An arginine stood beside a hydrophobic patch on the helices of the target, a FadR-family DNA-binding transcriptional regulator from Cytophagales. All structures and binding effects described here were predicted by computation, and none was measured.

Target sequence: MMNTPIHKKSLADEVANEIKAYIRSGHYVAGQRLPTEPELMKQYGVGRSSIREAVRMLANSGLLRVQQGLGTFINEFVEDSETLHQRLNRAAAKDIDEVRQLLEVKIAQNAARNRTQRHLDDIEGFLNERIQASQQGRIEECIQADINFHVSIARASGNEILTDMYDAFSSRLKSWFLQIHPDTTSFIQTNDLHQSLFLSIKEGNEELALRYAREILKH

Starting minibinder, 94 residues: MTREEIKELLKISVALMKVIAPFNPEIKGLEKAVEKIEELFKEIDKGNPSQEELNKLEKATKEALKKYGKLDPDLKKAIKIHLKLLKEFRKVSQ

Predicted starting complex, target first:
């Protein structure tokens, strides 16, 4: 079990998940050279050891190959003549929608019951980041803030199992959102629903939190 | 947690593994291992499972954790959650 009030991932785990999301979305394509260690350090704001560990993890899983002296490259996956990107497209929407329907409603209800003021501060902070990024057209920041908003609700649920599930899910959801959302239009359309969800959780109203979570999922 | 609540969470953990497994196509056998876990869970989901059915699911889940867990941290977490839920299910099914 996680023993901290904030569900911690190592910095290397976070970087690895971000790189995976870019591969799955098609921002990084097979055969492409990954940015250099200094470039990744600047991009993610983390130290060299975290970058090296993330790259090692992805190389061990087969998504990257390290060619000493030449750089790190995105591996080409050829199974049944299907690229990784094509495989994710074909399968992901149904499975991701099923997990969202099962988890996001439940975490919202439980968060309304179990939230603390610290939880509410975190949720509100990510809500405001989501609204601001959506209005500014900053799609990658908007997607990340949306993920962080729902992860913070999972943390407020008081159920470590639900929190761990949503956390494990979040990198897959990020990858899928990066693939299907070319701009912030869909996120702007649900800003009011996300505000209403936050207020329902703040007020401890489980029924309204469930209702607004369901309404968000319809979009 | 009630028995039915735990079964709902078991269903979610299987769905989560199904989302994660295709993200690791280079890990041979992973999707088949998740399919086996899903099939064994469906037998448990139908009604009151026997101890043999619970043992088979737990064994398949532990084998998947040992073989694949260190290769993807999200997969490791999802499988560990599934094992924890099985332990809780046995406790409330006495």
């Amino acid at each position: 079990m996680m023993n901290t009030p904030i569900h911690k991932k190592s910095l290397a785990d976070e970087v690895a998940n971000e790189i995976k999301a870019y591969i799955r979305s098609g921002h990084y394509v097979a055969g492409q050279r990954l940015p250099t260690e200094p470039e990744l350090m600047k991009q993610y704001g983390v130290g060299r050891s975290s970058i090296r560990e993330a790259v090692r993890m992805l190389a061990n899983s087969g998504l990257l190959r390290v060619q000493q002296g030449l750089g790190t490259f995105i591996n080409e996956f050829v199974e049944d003549s299907e690229t990784l990107h094509q495989r994710l497209n074909r399968a992901a929407a149904k499975d991701i929608d099923e997990v969202r329907q099962l988890l996001e409603v439940k975490i919202a209800q439980n968060a309304a019951r179990n939230r603390t003021q610290r939880h509410l501060d975190d949720i509100e902070g990510f809500l405001n980041e989501r609204i601001q990024a959506s209005q500014q057209g900053r799609i990658e920041e908007c997607i990340q803030a949306d993920i962080n908003f729902h992860v913070s609700i999972a943390r407020a649920s008081g159920n470590e199992i639900l929190t761990d599930m949503y956390d494990a899910f979040s990198s897959r959801l990020k990858s899928w959102f990066l693939q299907i959302h070319p701009d912030t239009t869909s996120f702007i359309q649900t800003n009011d629903l996300h505000q209403s969800l936050f207020l329902s959780i703040k007020e401890g109203n489980e029924e309204l939190a469930l209702r607004y979570a369901r309404e968000i999922l319809k979009h | 947690m009630t028995r039915e609540e735990i079964k709902e969470l078991l269903k979610i953990s299987v769905a989560l593994m199904k989302v994660i497994a295709p993200f690791n196509p280079e890990i041979k056998g992973l999707e088949k291992a998740v399919e086996k876990i899903e099939e064994l869970f469906k037998e448990i989901d139908k009604g009151n499972p026997s101890q043999e059915e619970l043992n088979k699911l737990e064994k398949a889940t532990k084998e998947a954790l040992k073989k694949y867990g260190k290769l993807d941290p999200d997969l490791k977490k999802a499988i560990k959650i599934h094992l924890k839920l099985l332990k809780e299910f046995r406790k409330v099914s006495q």

That arginine, R172, formed salt bridges with binder D72 and D74 and touched binder V19, I20 and F23. Binder helix 1 laid I12, L16 and V19 across target V99, L102, L103, M165 and F169, while helix 4 covered target I161, D164 and A168. Each round altered the best design so far, called the template.

Round 1 introduced A15->W and F23->Q, and the design ranked lower. Alanine had rested against target E98, whereas tryptophan reached D95, I96, V99 and F169 in a shifted pose. Glutamine lost the phenylalanine's contacts with target R24, L88 and R172. Either crowding or the missing ring could have been responsible.

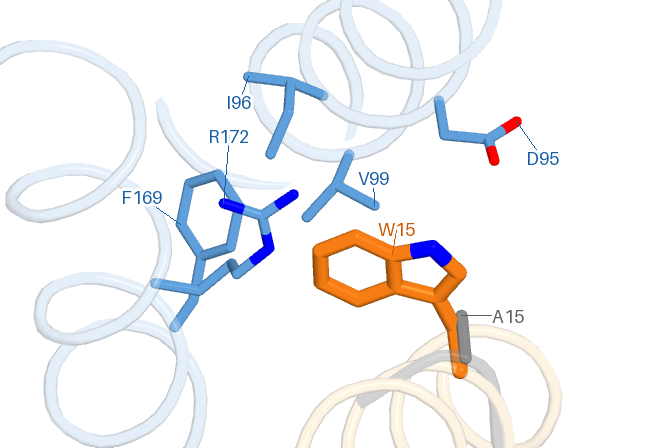
A15->W near target D95, I96, V99 and F169, with the old side chain overlaid in gray, the new one in orange and the target in blue. Dashes in these pictures mark polar contacts in a single prediction; the discussion ignores those that don't recur across predictions.

In round 2, T2->S and I79->L improved the modelled interface, and both entered the template. Neither position, near the binder's N-terminus and in helix 4 respectively, touched the target consistently before or after, so contacts did not explain the gain.

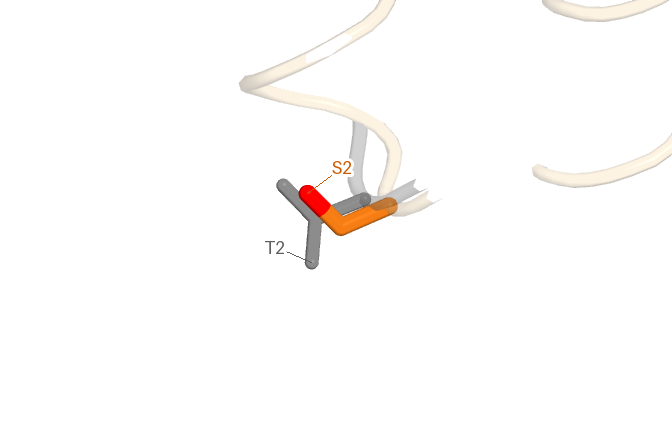
T2->S, with no target residue close enough to draw.

Round 3 combined E8->K, K18->R, I20->L and P22->H, and the predicted effect was negative. On helix 1, R18 added a salt bridge to target E98, H22 hydrogen-bonded to target D95, and L20 stayed against target R172. However, the pose moved and K8 lost the glutamate's salt bridge to target K106. That charge reversal may have outweighed the gains.

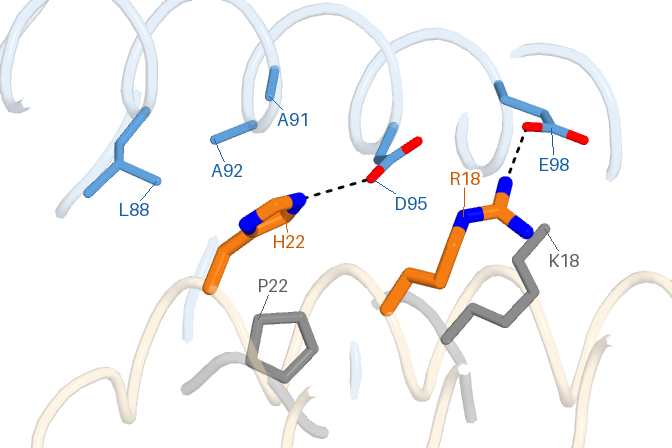
P22->H and K18->R beside target A91, A92, D95 and E98.

With I12->V and F23->Q in round 4, the modelled interface deteriorated. The smaller valine still met target L102, L103 and M165. Glutamine hydrogen-bonded to target R172 but left L88, suggesting that a polar contact was a poor substitute for aromatic packing.

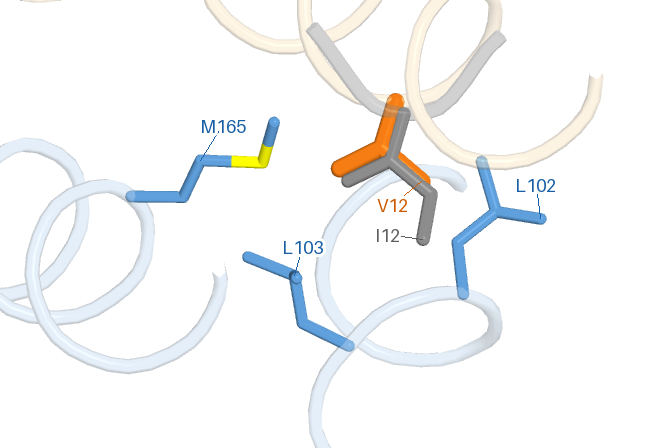
I12->V against target L102, L103 and M165.

Round 5 brought L16->Y, F23->Y, D74->E and I81->L, and ranked far lower. Y16 hydrogen-bonded to the backbone of target A168 but left M165, and Y23 only grazed target L88 and R172. The longer E74 lost the aspartate's hydrogen bond to target S171 and salt bridge to R172, while L81 kept its partners. The pose shifted, perhaps to accommodate the larger side chains.

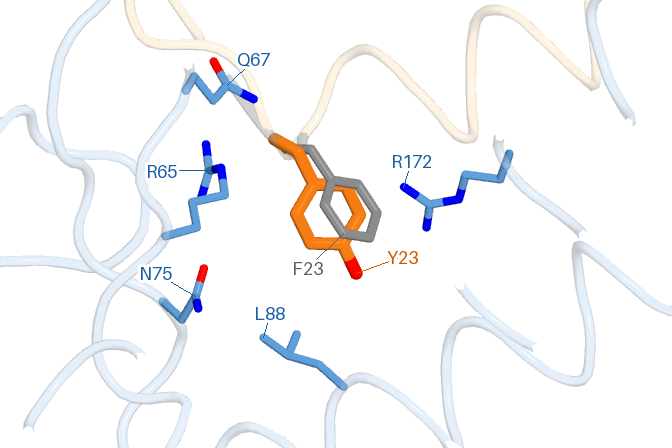
F23->Y near target L88 and R172, with the old binder overlaid on the new pose.

For V19->W and D74->W in round 6, the predicted effect was strongly negative. W19 exchanged target V99 for A92 as the pose moved, and binder L16 came away from target M165 and A168. W74 lay against target R172 without the aspartate's salt bridge or its hydrogen bond to S171. Excess bulk and lost charge were both plausible causes.

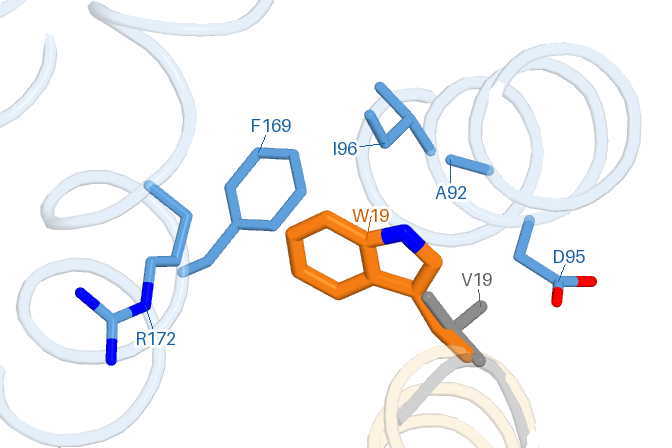
V19->W among target A92, D95, I96, F169 and R172, with the old binder overlaid.

Round 7 paired K18->E with I81->T and ranked lower. The salt bridge from position 18 to target D95 disappeared, leaving an acid near an acid. On helix 4, threonine kept target M165 and traded D164 for I161, probably offering less hydrophobic cover than isoleucine.

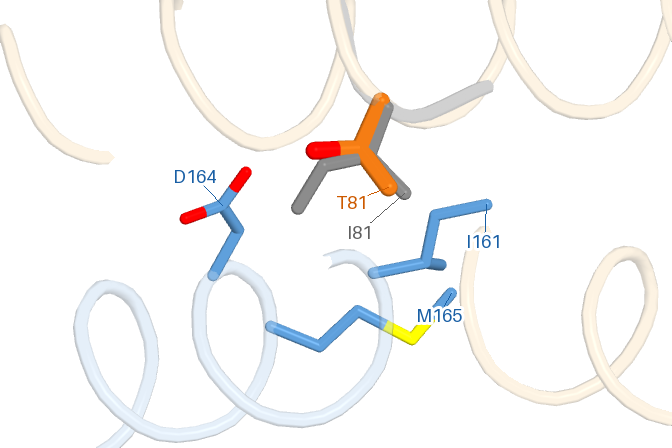
I81->T near target I161, D164 and M165, with the old binder overlaid.

The changes in round 8, L16->I and K36->Y, had a positive predicted effect and were kept. I16 retained target M165 and F169 and touched V99 in place of A168, while binder L9 gained target M165. Position 36, on helix 2, remained outside the interface. A better fit of the β-branched isoleucine was the likelier explanation, although it was never tested alone.

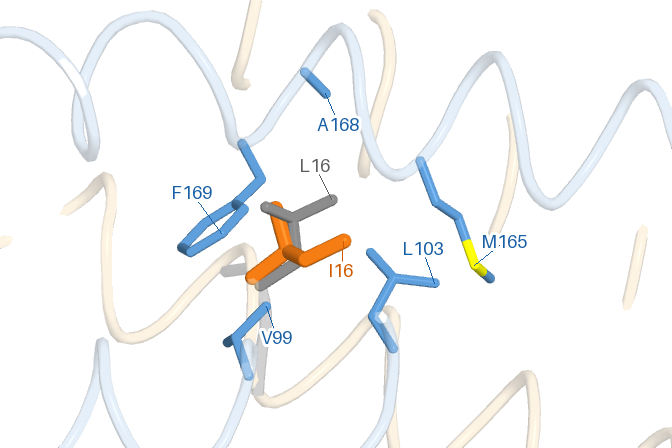
L16->I among target V99, L103, M165, A168 and F169.

Round 9, with N55->S and K56->A, ranked higher and became the template. Neither helix 3 position held a target contact before or after, so any influence was presumably indirect. Elsewhere, binder F23 gained a backbone hydrogen bond to target R24, binder N24 hydrogen-bonded to target K20, and binder P25 met target R87.

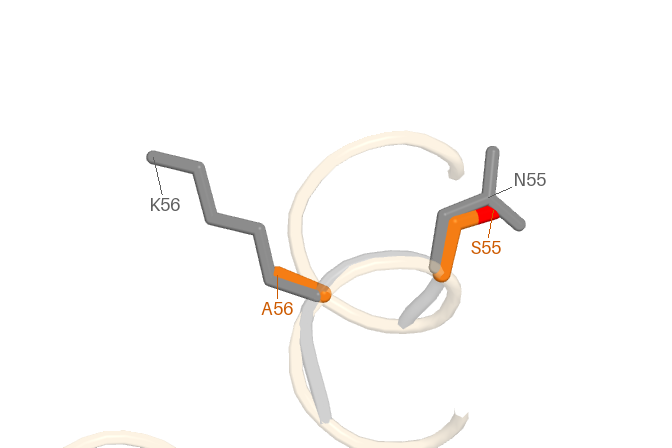
N55->S and K56->A, with the old binder overlaid and no target residue in range.

After F23->D and K84->I in round 10, the modelled interface deteriorated sharply. Aspartate formed salt bridges with target R24 and R172 but gave up the ring's contacts with L88 and S175. I84 lost the lysine's contacts with target M2 and I6. Matching charges apparently could not make up for the lost packing.

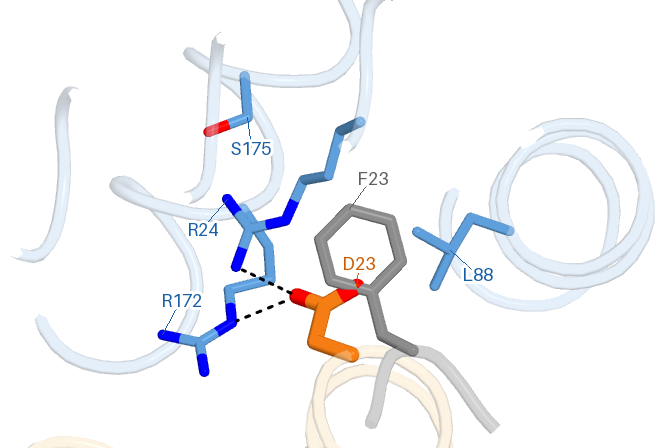
F23->D beside target R24, L88, R172 and S175.

Round 11 tried P25->L and I81->F, which ranked far lower. The loop proline had nestled against target F77, L84 and R87, whereas leucine found no lasting partner. F81 still touched target D164 and M165, but the pose shifted. A looser loop or the larger ring may have displaced the binder.

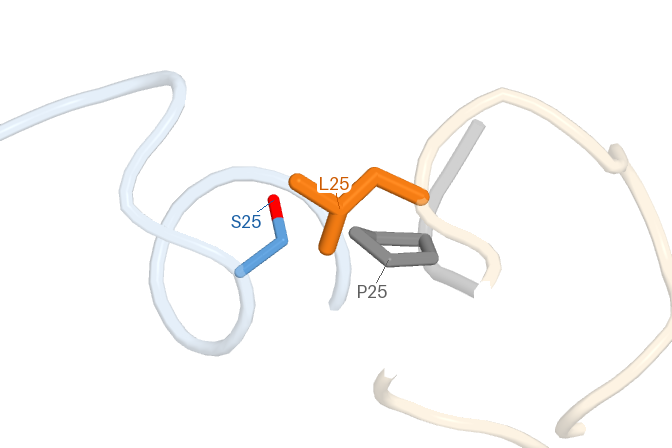
P25->L near target S25, with the old binder overlaid.

In round 12, P25->D and L71->D had a negative predicted effect. D25 lost the proline's packing, and D71, on helix 3, lost the leucine's contacts with target N60 and S61. Neither acid found a replacement, consistent with charged groups preferring solvent to these surfaces.

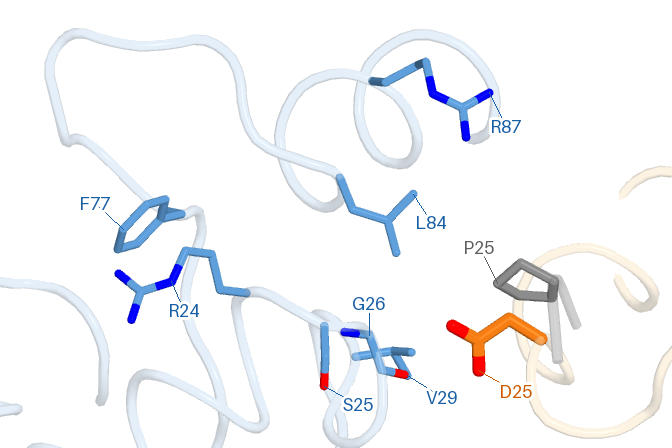
P25->D near target R24, F77, L84 and R87.

Round 13, with I12->T and E88->A, ranked about level, and the template stayed unchanged. Threonine preserved the contacts with target L102, L103 and M165, suggesting that a smaller β-branched residue was tolerable there. A88 no longer reached target M2, and binder E8 lost its salt bridge to target K106, with no evident net cost.

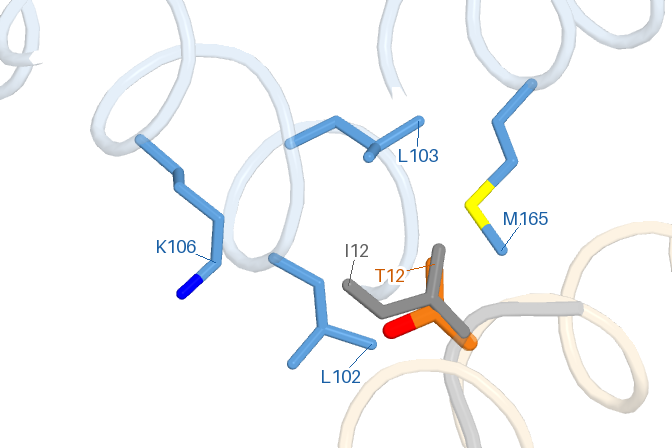
I12->T beside target L102, L103, K106 and M165.

With P22->A, A78->V, F89->A and R90->K in round 14, the modelled interface improved, and all four were carried forward. Position 22 went from brushing target L88 to brushing R24 and D95, position 78 still skimmed target A168, and the other two remained off the interface. The pose shifted, bringing binder L9 onto target I161 and L162 and binder K11 onto target L102. Removing proline may have let helix 1 settle differently, but no single change could be credited.

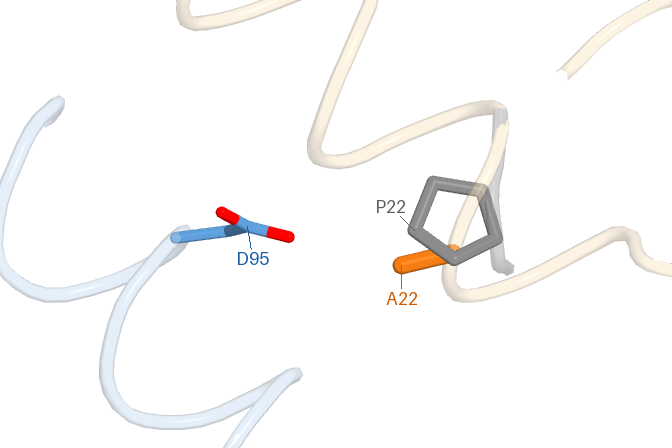
P22->A near target D95, with the old binder overlaid.

Round 15 combined E8->K, I16->Y, K77->I and L85->F, and the predicted effect was strongly negative. In the template, E8 had paired with target K106, I16 had sat against target V99, M165 and F169, K77 had touched target D164, and L85 had grazed target I161. No reliable pose emerged for the variant, so its contacts could not be read. Charge repulsion and crowding were possible causes.

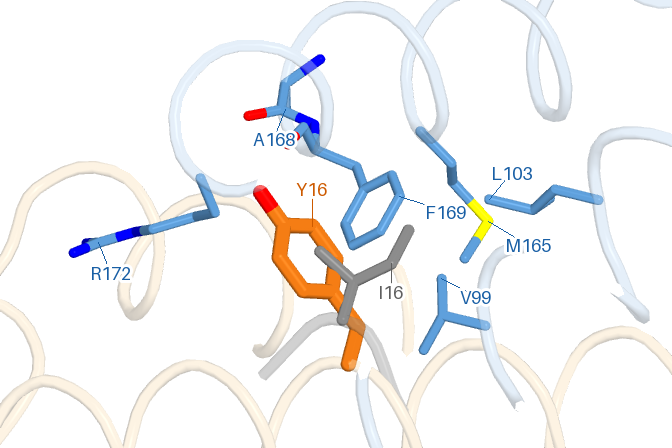
I16->Y with target V99, M165, F169 and R172.

The best design came from round 14 and ranked far higher than the start, with a confidently predicted interface. It carried T2->S, L16->I, P22->A, K36->Y, N55->S, K56->A, A78->V, I79->L, F89->A and R90->K.

Final sequence: MSREEIKELLKISVAIMKVIAAFNPEIKGLEKAVEYIEELFKEIDKGNPSQEELSALEKATKEALKKYGKLDPDLKKVLKIHLKLLKEAKKVSQ

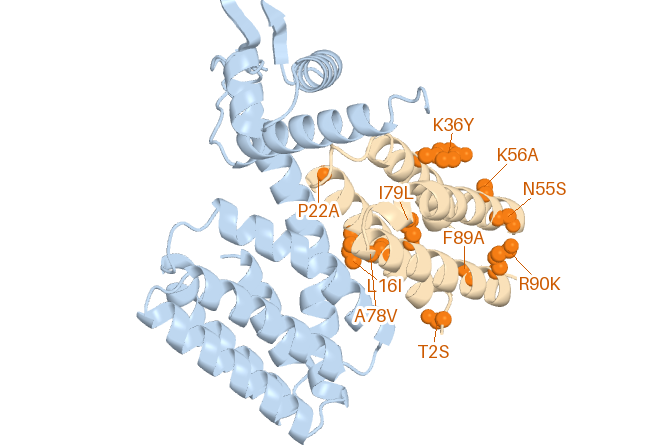
The final complex, with the target in pale blue, the binder in pale orange and side chains that differ from the start as orange spheres.

Overall, the predictions favored moderately sized aliphatic side chains on binder helix 1, with L9, I12, I16 and V19 covering the target's hydrophobic patch and a small A15 alongside. They favored phenylalanine at binder position 23, which ended against target A92, I96, R172 and W176, and isoleucine at 81 against target D164 and M165. Around this core, the preferred design matched charges: binder D72 and D74 with target R172, binder E8 with target K106, and binder K18 with target E98.

Designs ranked lower when they carried large aromatics at binder positions 15, 16 or 19, reversed charges at 8 or 18, or replacements for F23, P25, D74 or I81. Those changes always came with others, so the case for avoiding them was strongest where the pattern recurred, as it did for F23.